Biochemist: How does a nanobody grip a surface that mixes exposed hydrophobic side chains with charges and backbone groups that need hydrogen-bond partners? The target is a bacterial acetyl-CoA carboxylase biotin carboxyl carrier protein subunit.

Its sequence is: MKNYTITVNGNVYDVTVEETGSTPSTASAPRRAAAPAAAAPKAAAPAGAGSIKVEAGAAGKVFKLEAKVGDAVKKGDTLLILEIMKMETPVVAPQDGTVASIDVAVGDSVESGALLATLN

The starting nanobody is: QVQLQESGGGLVQAGGSLRLSCAASGNIYIINAEGWYRQAPGKERELVAGINSLGTIKYADSVKGRFTISRDNAKNTVYLQMNSLKPEDTAVYYCAVIVLNYGPTVRLYPYWGQGTQVTVSS

Modelled complex:
């Protein structure tokens, strides 16, 4: 099962993915009734949420999230912590900016190439 | 891209000490974590000691109180001071770093040193 959702939510969760052609809305983090044009494109937007993409380059597990969407960060600030090769590995902001998305949750397993966060 | 140069291994008698060094060079933007691993014949590679960019340090239980990890940020060098060595510490010791590479997509990559033999005789 594929999920856009988004969870996101803060989800926002989902837009999900099983609903082809119609709006994918029975997923968790349902809508606030107010966004039919959900200009927010879908609750999960791994590509395009921010211009700077921070990815895993090795397999690991999400140990802790430190930053939230909307936070202003400086180069070197910790966004989240992965466990890679048994080491708690901070994933830090590569430059100053604003957190556009956090694309993982605590306890998730990630593989090389997984999107972790984006910044603007 | 990133090159690791290990040094300091060798043969030592039980109870002795060695200090391993690992100097990182190349296209390094940010070092997020680094550490030492070891692999004895017939065993899987295990973490011996790690230190991350927040200053968090982790040791394997078998080396606590005997080994100390430290780093010199100006030289991008991590050290492992190994005291009170035992024959069971005999292994190839590998330095590893996890770095954030610069580019249009920023990615965390692990890099490994070539390994240095530590042999502890009784």

Structural biologist: Every structure, gain, loss and neutral effect here is computed rather than measured. Numbering runs sequentially along each chain, and residues are the binder's unless marked as the target's. Each mutant is compared with the reference, the best design so far.

Biochemist: Is the L108S mutant predicted to bind more tightly than the start?

Structural biologist: No, binding is essentially unchanged. This CDR3 position keeps its backbone hydrogen bond to target G57 but loses the one to target E55. A new bond between Y29 and target K75 may compensate. The reference stays.

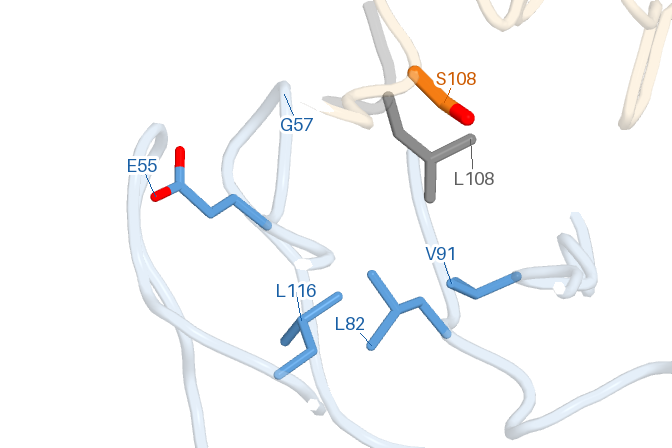
L108S near target E55 and G57, with the old side chain gray, the new orange and target residues blue. Throughout, dashed lines are the polar contacts of just the one model drawn; the text counts only contacts that most of the models share.

Biochemist: Is Y109W expected to increase affinity?

Structural biologist: No; no change is expected. The CDR3 tyrosine rests against target G57, whereas tryptophan finds no lasting partner, suggesting that contact is dispensable.

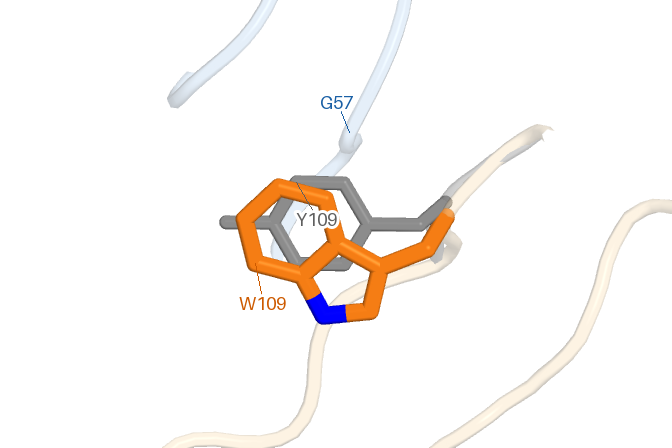
Y109W beside target G57.

Biochemist: Does Y29H/R107L/L108N favour or disfavour predicted binding?

Structural biologist: It disfavours binding. In CDR1, H29 lets go of target K75 and P94. In CDR3, L107 cannot keep the salt bridge to target E55, and N108 shifts its backbone bonding to target A58. Any of these could contribute.

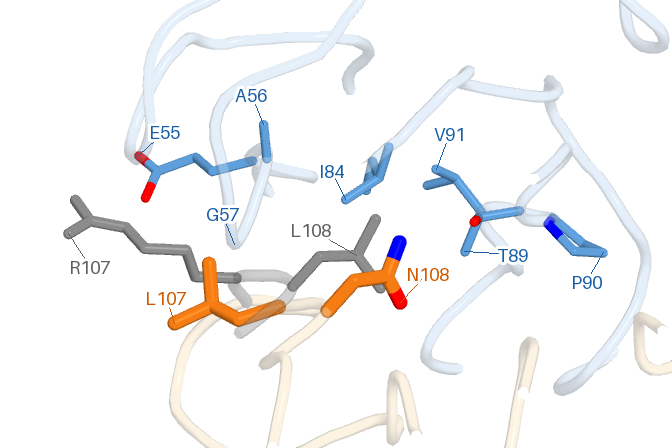
R107L/L108N near target E55, G57 and T89.

Biochemist: If the binder carried I30V, would modelled binding get stronger?

Structural biologist: Yes, it would, and this becomes the reference. The shorter CDR1 side chain only grazes target V92, while Y102 replaces Y29 against target P94. These contacts don't readily explain the gain.

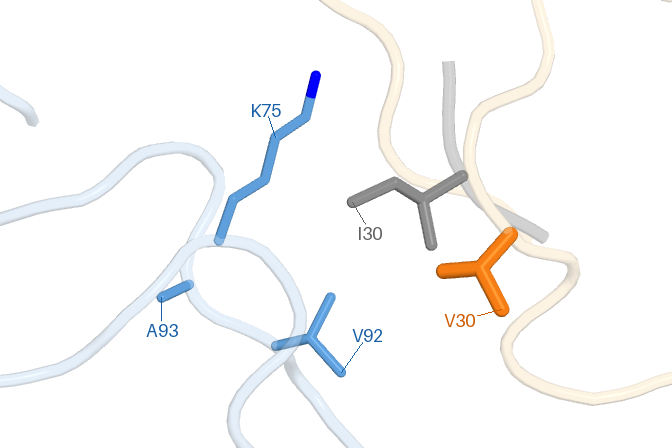
I30V near target K75 and V92.

Biochemist: Is L100F predicted to bind more tightly than this reference?

Structural biologist: No; binding is weaker. This CDR3 residue keeps target V92 and trades target P94 for V54. Y29 regains its hold on target P94, but Y102 and L108 lose packing, which may outweigh that.

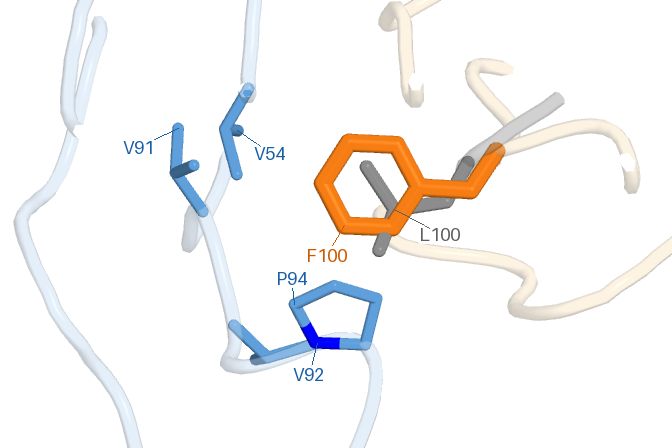
L100F near target V54, V92 and P94.

Biochemist: Should we expect higher affinity from R107K?

Structural biologist: No, about the same. Lysine gives up contact with target A56 and G57 but preserves the salt bridge to target E55, so the charge seems the important part.

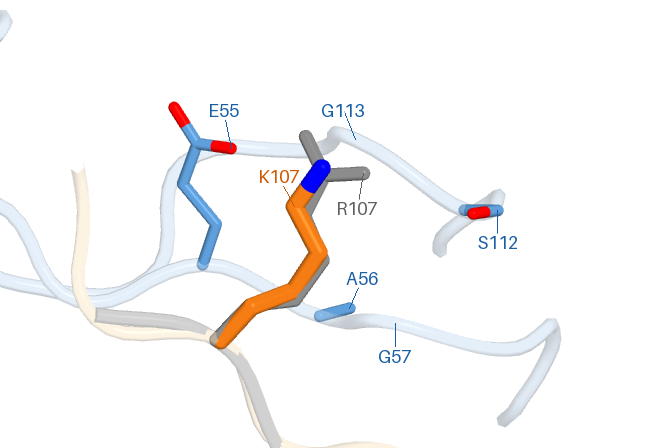
R107K near target E55, A56 and G57.

Biochemist: How does V30I/L100F/Y109S affect computed binding?

Structural biologist: It favours binding and becomes the reference. Restored I30 lies against target K75 and V92, F100 covers target V54 and V92, and S109 leaves target G57. Y29 again takes over target P94 from Y102. Since L100F alone is unfavourable, its companions evidently matter, though neither is isolated here.

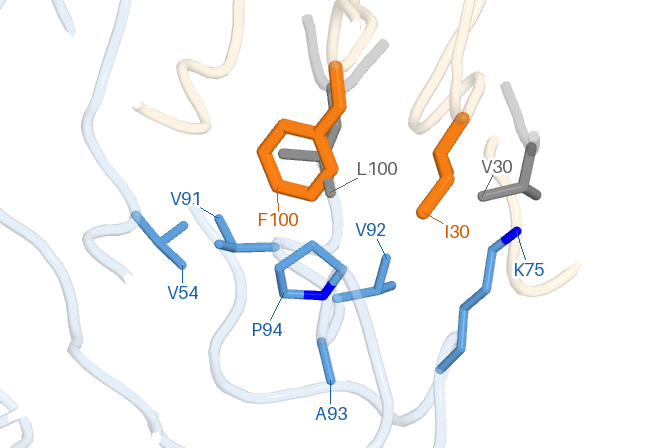
V30I/L100F near target V54, K75 and V92.

Biochemist: With A33E, would predicted binding strengthen?

Structural biologist: No, it would weaken sharply. This CDR1 alanine sits against target M87 and T89. Glutamate adds a hydrogen bond to that threonine, but I98 and L108 lose packing. Crowding a charge against methionine probably costs more than the bond repays.

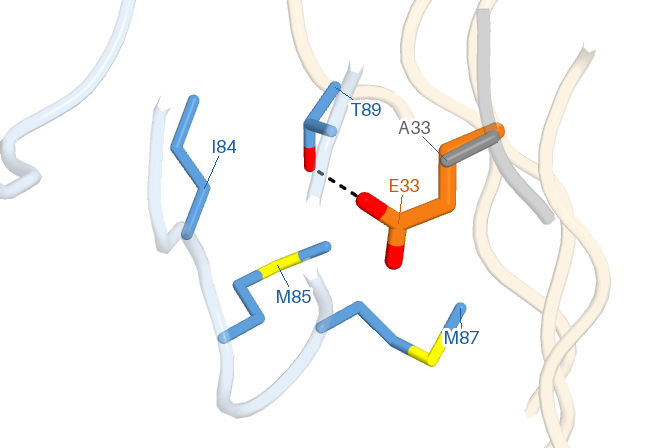
A33E near target M87 and T89.

Biochemist: Does Y29A bind more tightly in the predictions?

Structural biologist: No, more weakly. Tyrosine lies against target K75 and P94 and hydrogen-bonds to the proline's backbone. Alanine, lacking ring and hydroxyl, does neither, which likely explains the loss.

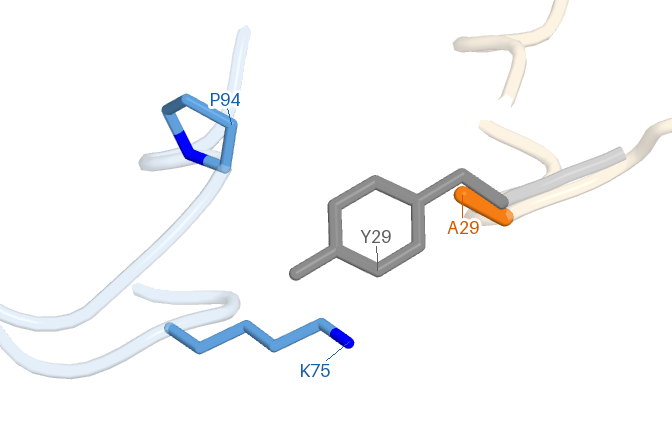
Y29A near target K75 and P94.

Biochemist: Is A33Y expected to raise affinity?

Structural biologist: No; a decrease is expected. Tyrosine keeps target M87 but loses target T89, and the methionine exchanges L47 and I98 for CDR2 neighbours. Together with glutamate, this suggests position 33 has little spare room.

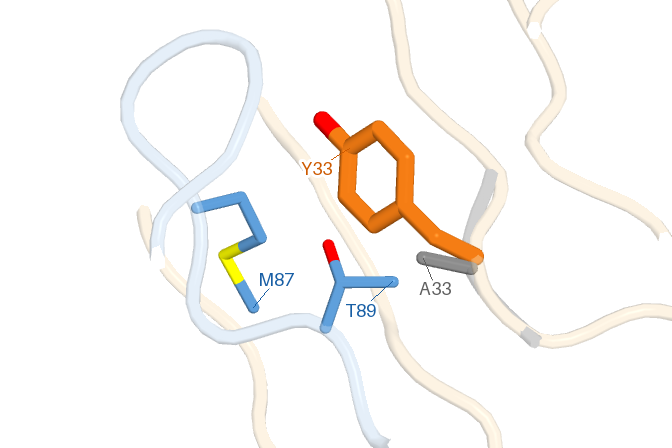
A33Y near target M87 and T89.

Biochemist: Does N52E/K58N/F100L help or hinder modelled binding?

Structural biologist: It hinders binding greatly. In CDR2, N52 and K58 hydrogen-bond to the backbone of target E88 and K86, respectively, and both bonds vanish. Glutamate is a poor donor, and asparagine may lack lysine's reach. L100 also swaps target V54 for P94, so the cause can't be pinned down.

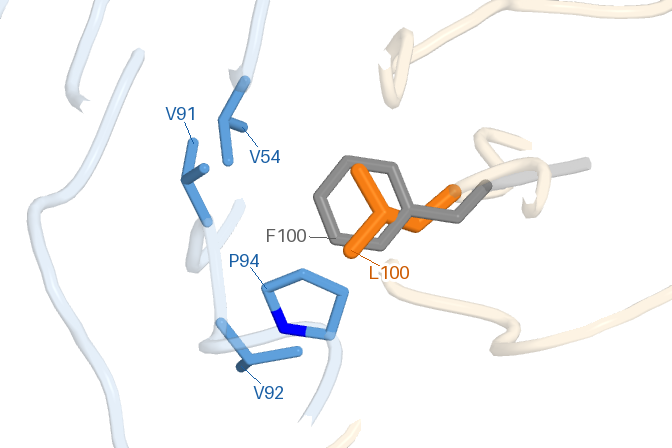
F100L near target V54, V92 and P94.

Biochemist: If the binder carried R107H, would computed binding get stronger?

Structural biologist: No, it would weaken instead. Histidine still touches target E55, but a hydrogen bond replaces the salt bridge. Since lysine is tolerated and histidine is mostly neutral, lost charge is the likely reason.

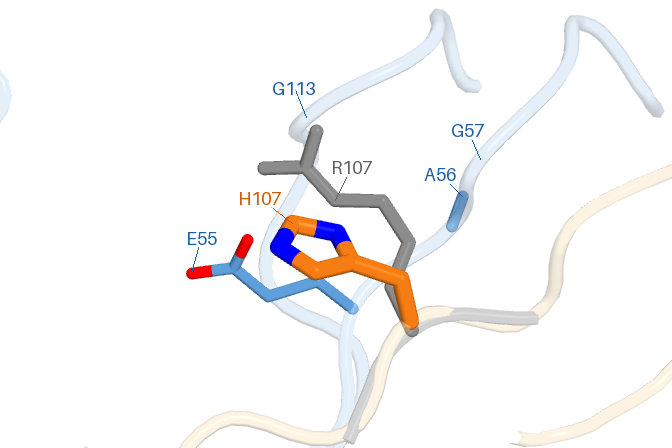
R107H near target E55, A56 and G57.

Biochemist: Is Y29W predicted to bind more tightly?

Structural biologist: No; binding is weaker. Tryptophan still meets target K75 and P94 but loses the hydrogen bond to the proline's backbone. An aromatic ring alone apparently cannot replace tyrosine.

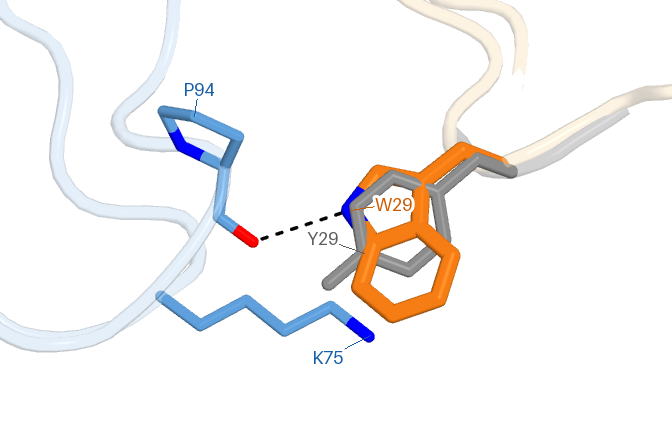
Y29W near target K75 and P94.

Biochemist: Is V106W expected to increase affinity?

Structural biologist: Yes, an increase is expected, making this the reference. Like valine, the CDR3 tryptophan bonds backbone to backbone with target E55 and leans on target P94. Its broad ring may bury more nonpolar surface, although it gains no new partner and L108 loses target T89.

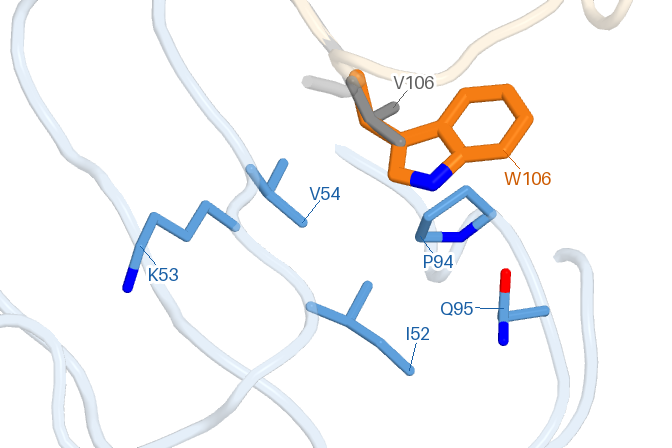
V106W near target K53, V54 and P94.

Biochemist: What does Y29H/I30T/N32Q do to predicted binding?

Structural biologist: It strongly disfavours binding. H29 and T30 lose their hold on target K75, V92 and P94. Q32 touches target V92 but drops asparagine's hydrogen bond to the backbone of target P90. CDR1 seems to loosen broadly, with no single change to blame.

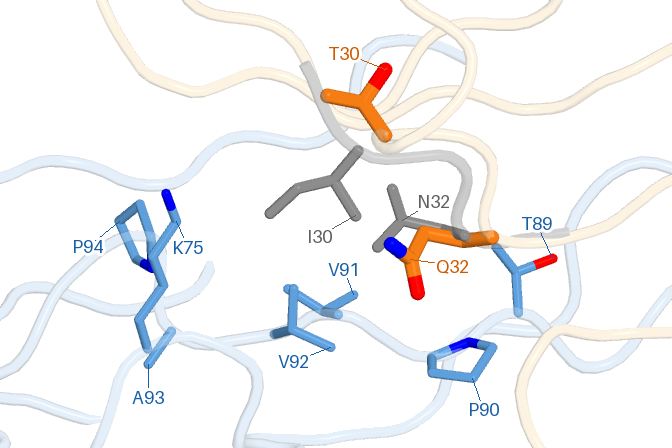
I30T/N32Q near target K75, P90 and V92.

Biochemist: Would N52G strengthen modelled binding?

Structural biologist: No, it would weaken it. Glycine loses the bond to the backbone of target E88 and scarcely reaches target P90, suggesting that the asparagine contributes in its own right.

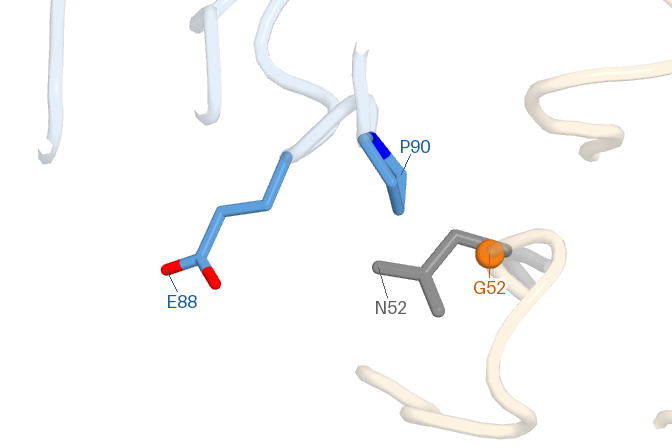
N52G near target E88 and P90.

Biochemist: Is N32F/A96L/F100L predicted to bind more tightly?

Structural biologist: No, far more weakly. F32 spreads over target T89, P90 and V92 without bonding to the backbone. In CDR3, L96 presses on target M85 and L100 moves from target V54 and V92 to P94. I98 loses target M85 and M87, so added bulk may disrupt existing packing.

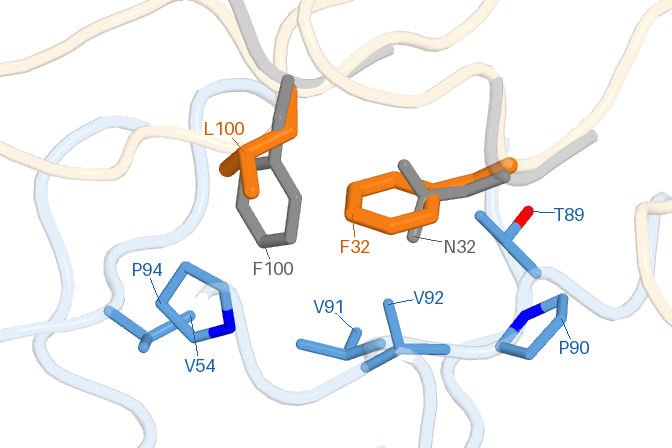
N32F/F100L near target V54, P90, V92 and P94.

Biochemist: Is Y29F/T105I/P110D expected to raise affinity?

Structural biologist: No; a large decrease is expected. F29 keeps its packing but loses the hydrogen bonds to target K75 and P94. In CDR3, I105 settles against target E55, while D110 loses target A58 and puts a charge beside target M85. The missing hydroxyl and the added charge are both plausible causes.

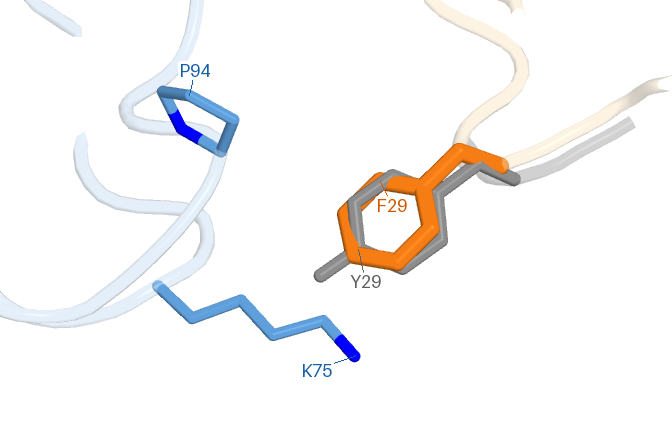
Y29F near target K75 and P94.

Biochemist: Which design is best overall?

Structural biologist: The one carrying L100F/V106W/Y109S, predicted to bind far better than the start, with a confidently modelled interface.

Its sequence is: QVQLQESGGGLVQAGGSLRLSCAASGNIYIINAEGWYRQAPGKERELVAGINSLGTIKYADSVKGRFTISRDNAKNTVYLQMNSLKPEDTAVYYCAVIVFNYGPTWRLSPYWGQGTQVTVSS

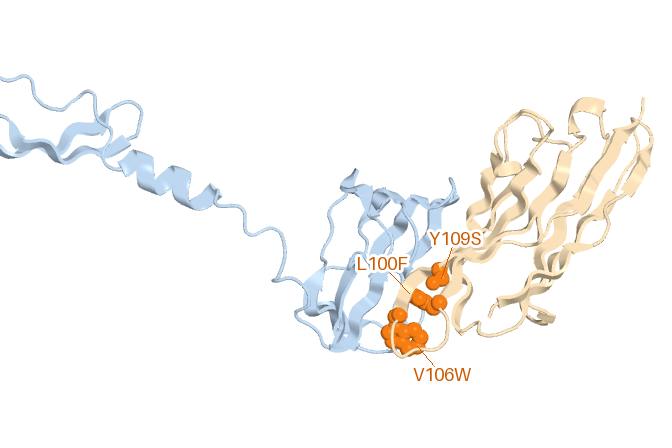
The final complex, with the target pale blue, the binder pale orange and the L100F/V106W/Y109S side chains as orange spheres.

Biochemist: So what does this target want from a binder?

Structural biologist: The predictions favour hydrogen bonds to its backbone alongside close nonpolar packing. They prefer tyrosine at 29 for target K75 and P94, asparagine at 52 for target E88, and arginine or lysine at 107 for target E55. N32 and K58 also bond to the target's backbone, though their support comes only from combined changes.

Around target M85 and M87, they favour a small A33 amid Y37, L47, I98 and P110. Tryptophan suits 106, beside target P94, while F100 features in a gain only together with I30 and S109. Positions 108 and 109 appear more forgiving. The predictions argue against bulk or charge at 33, losing the positive charge at 107, and trading hydrogen bonds at 29 or 32 for extra hydrophobic surface.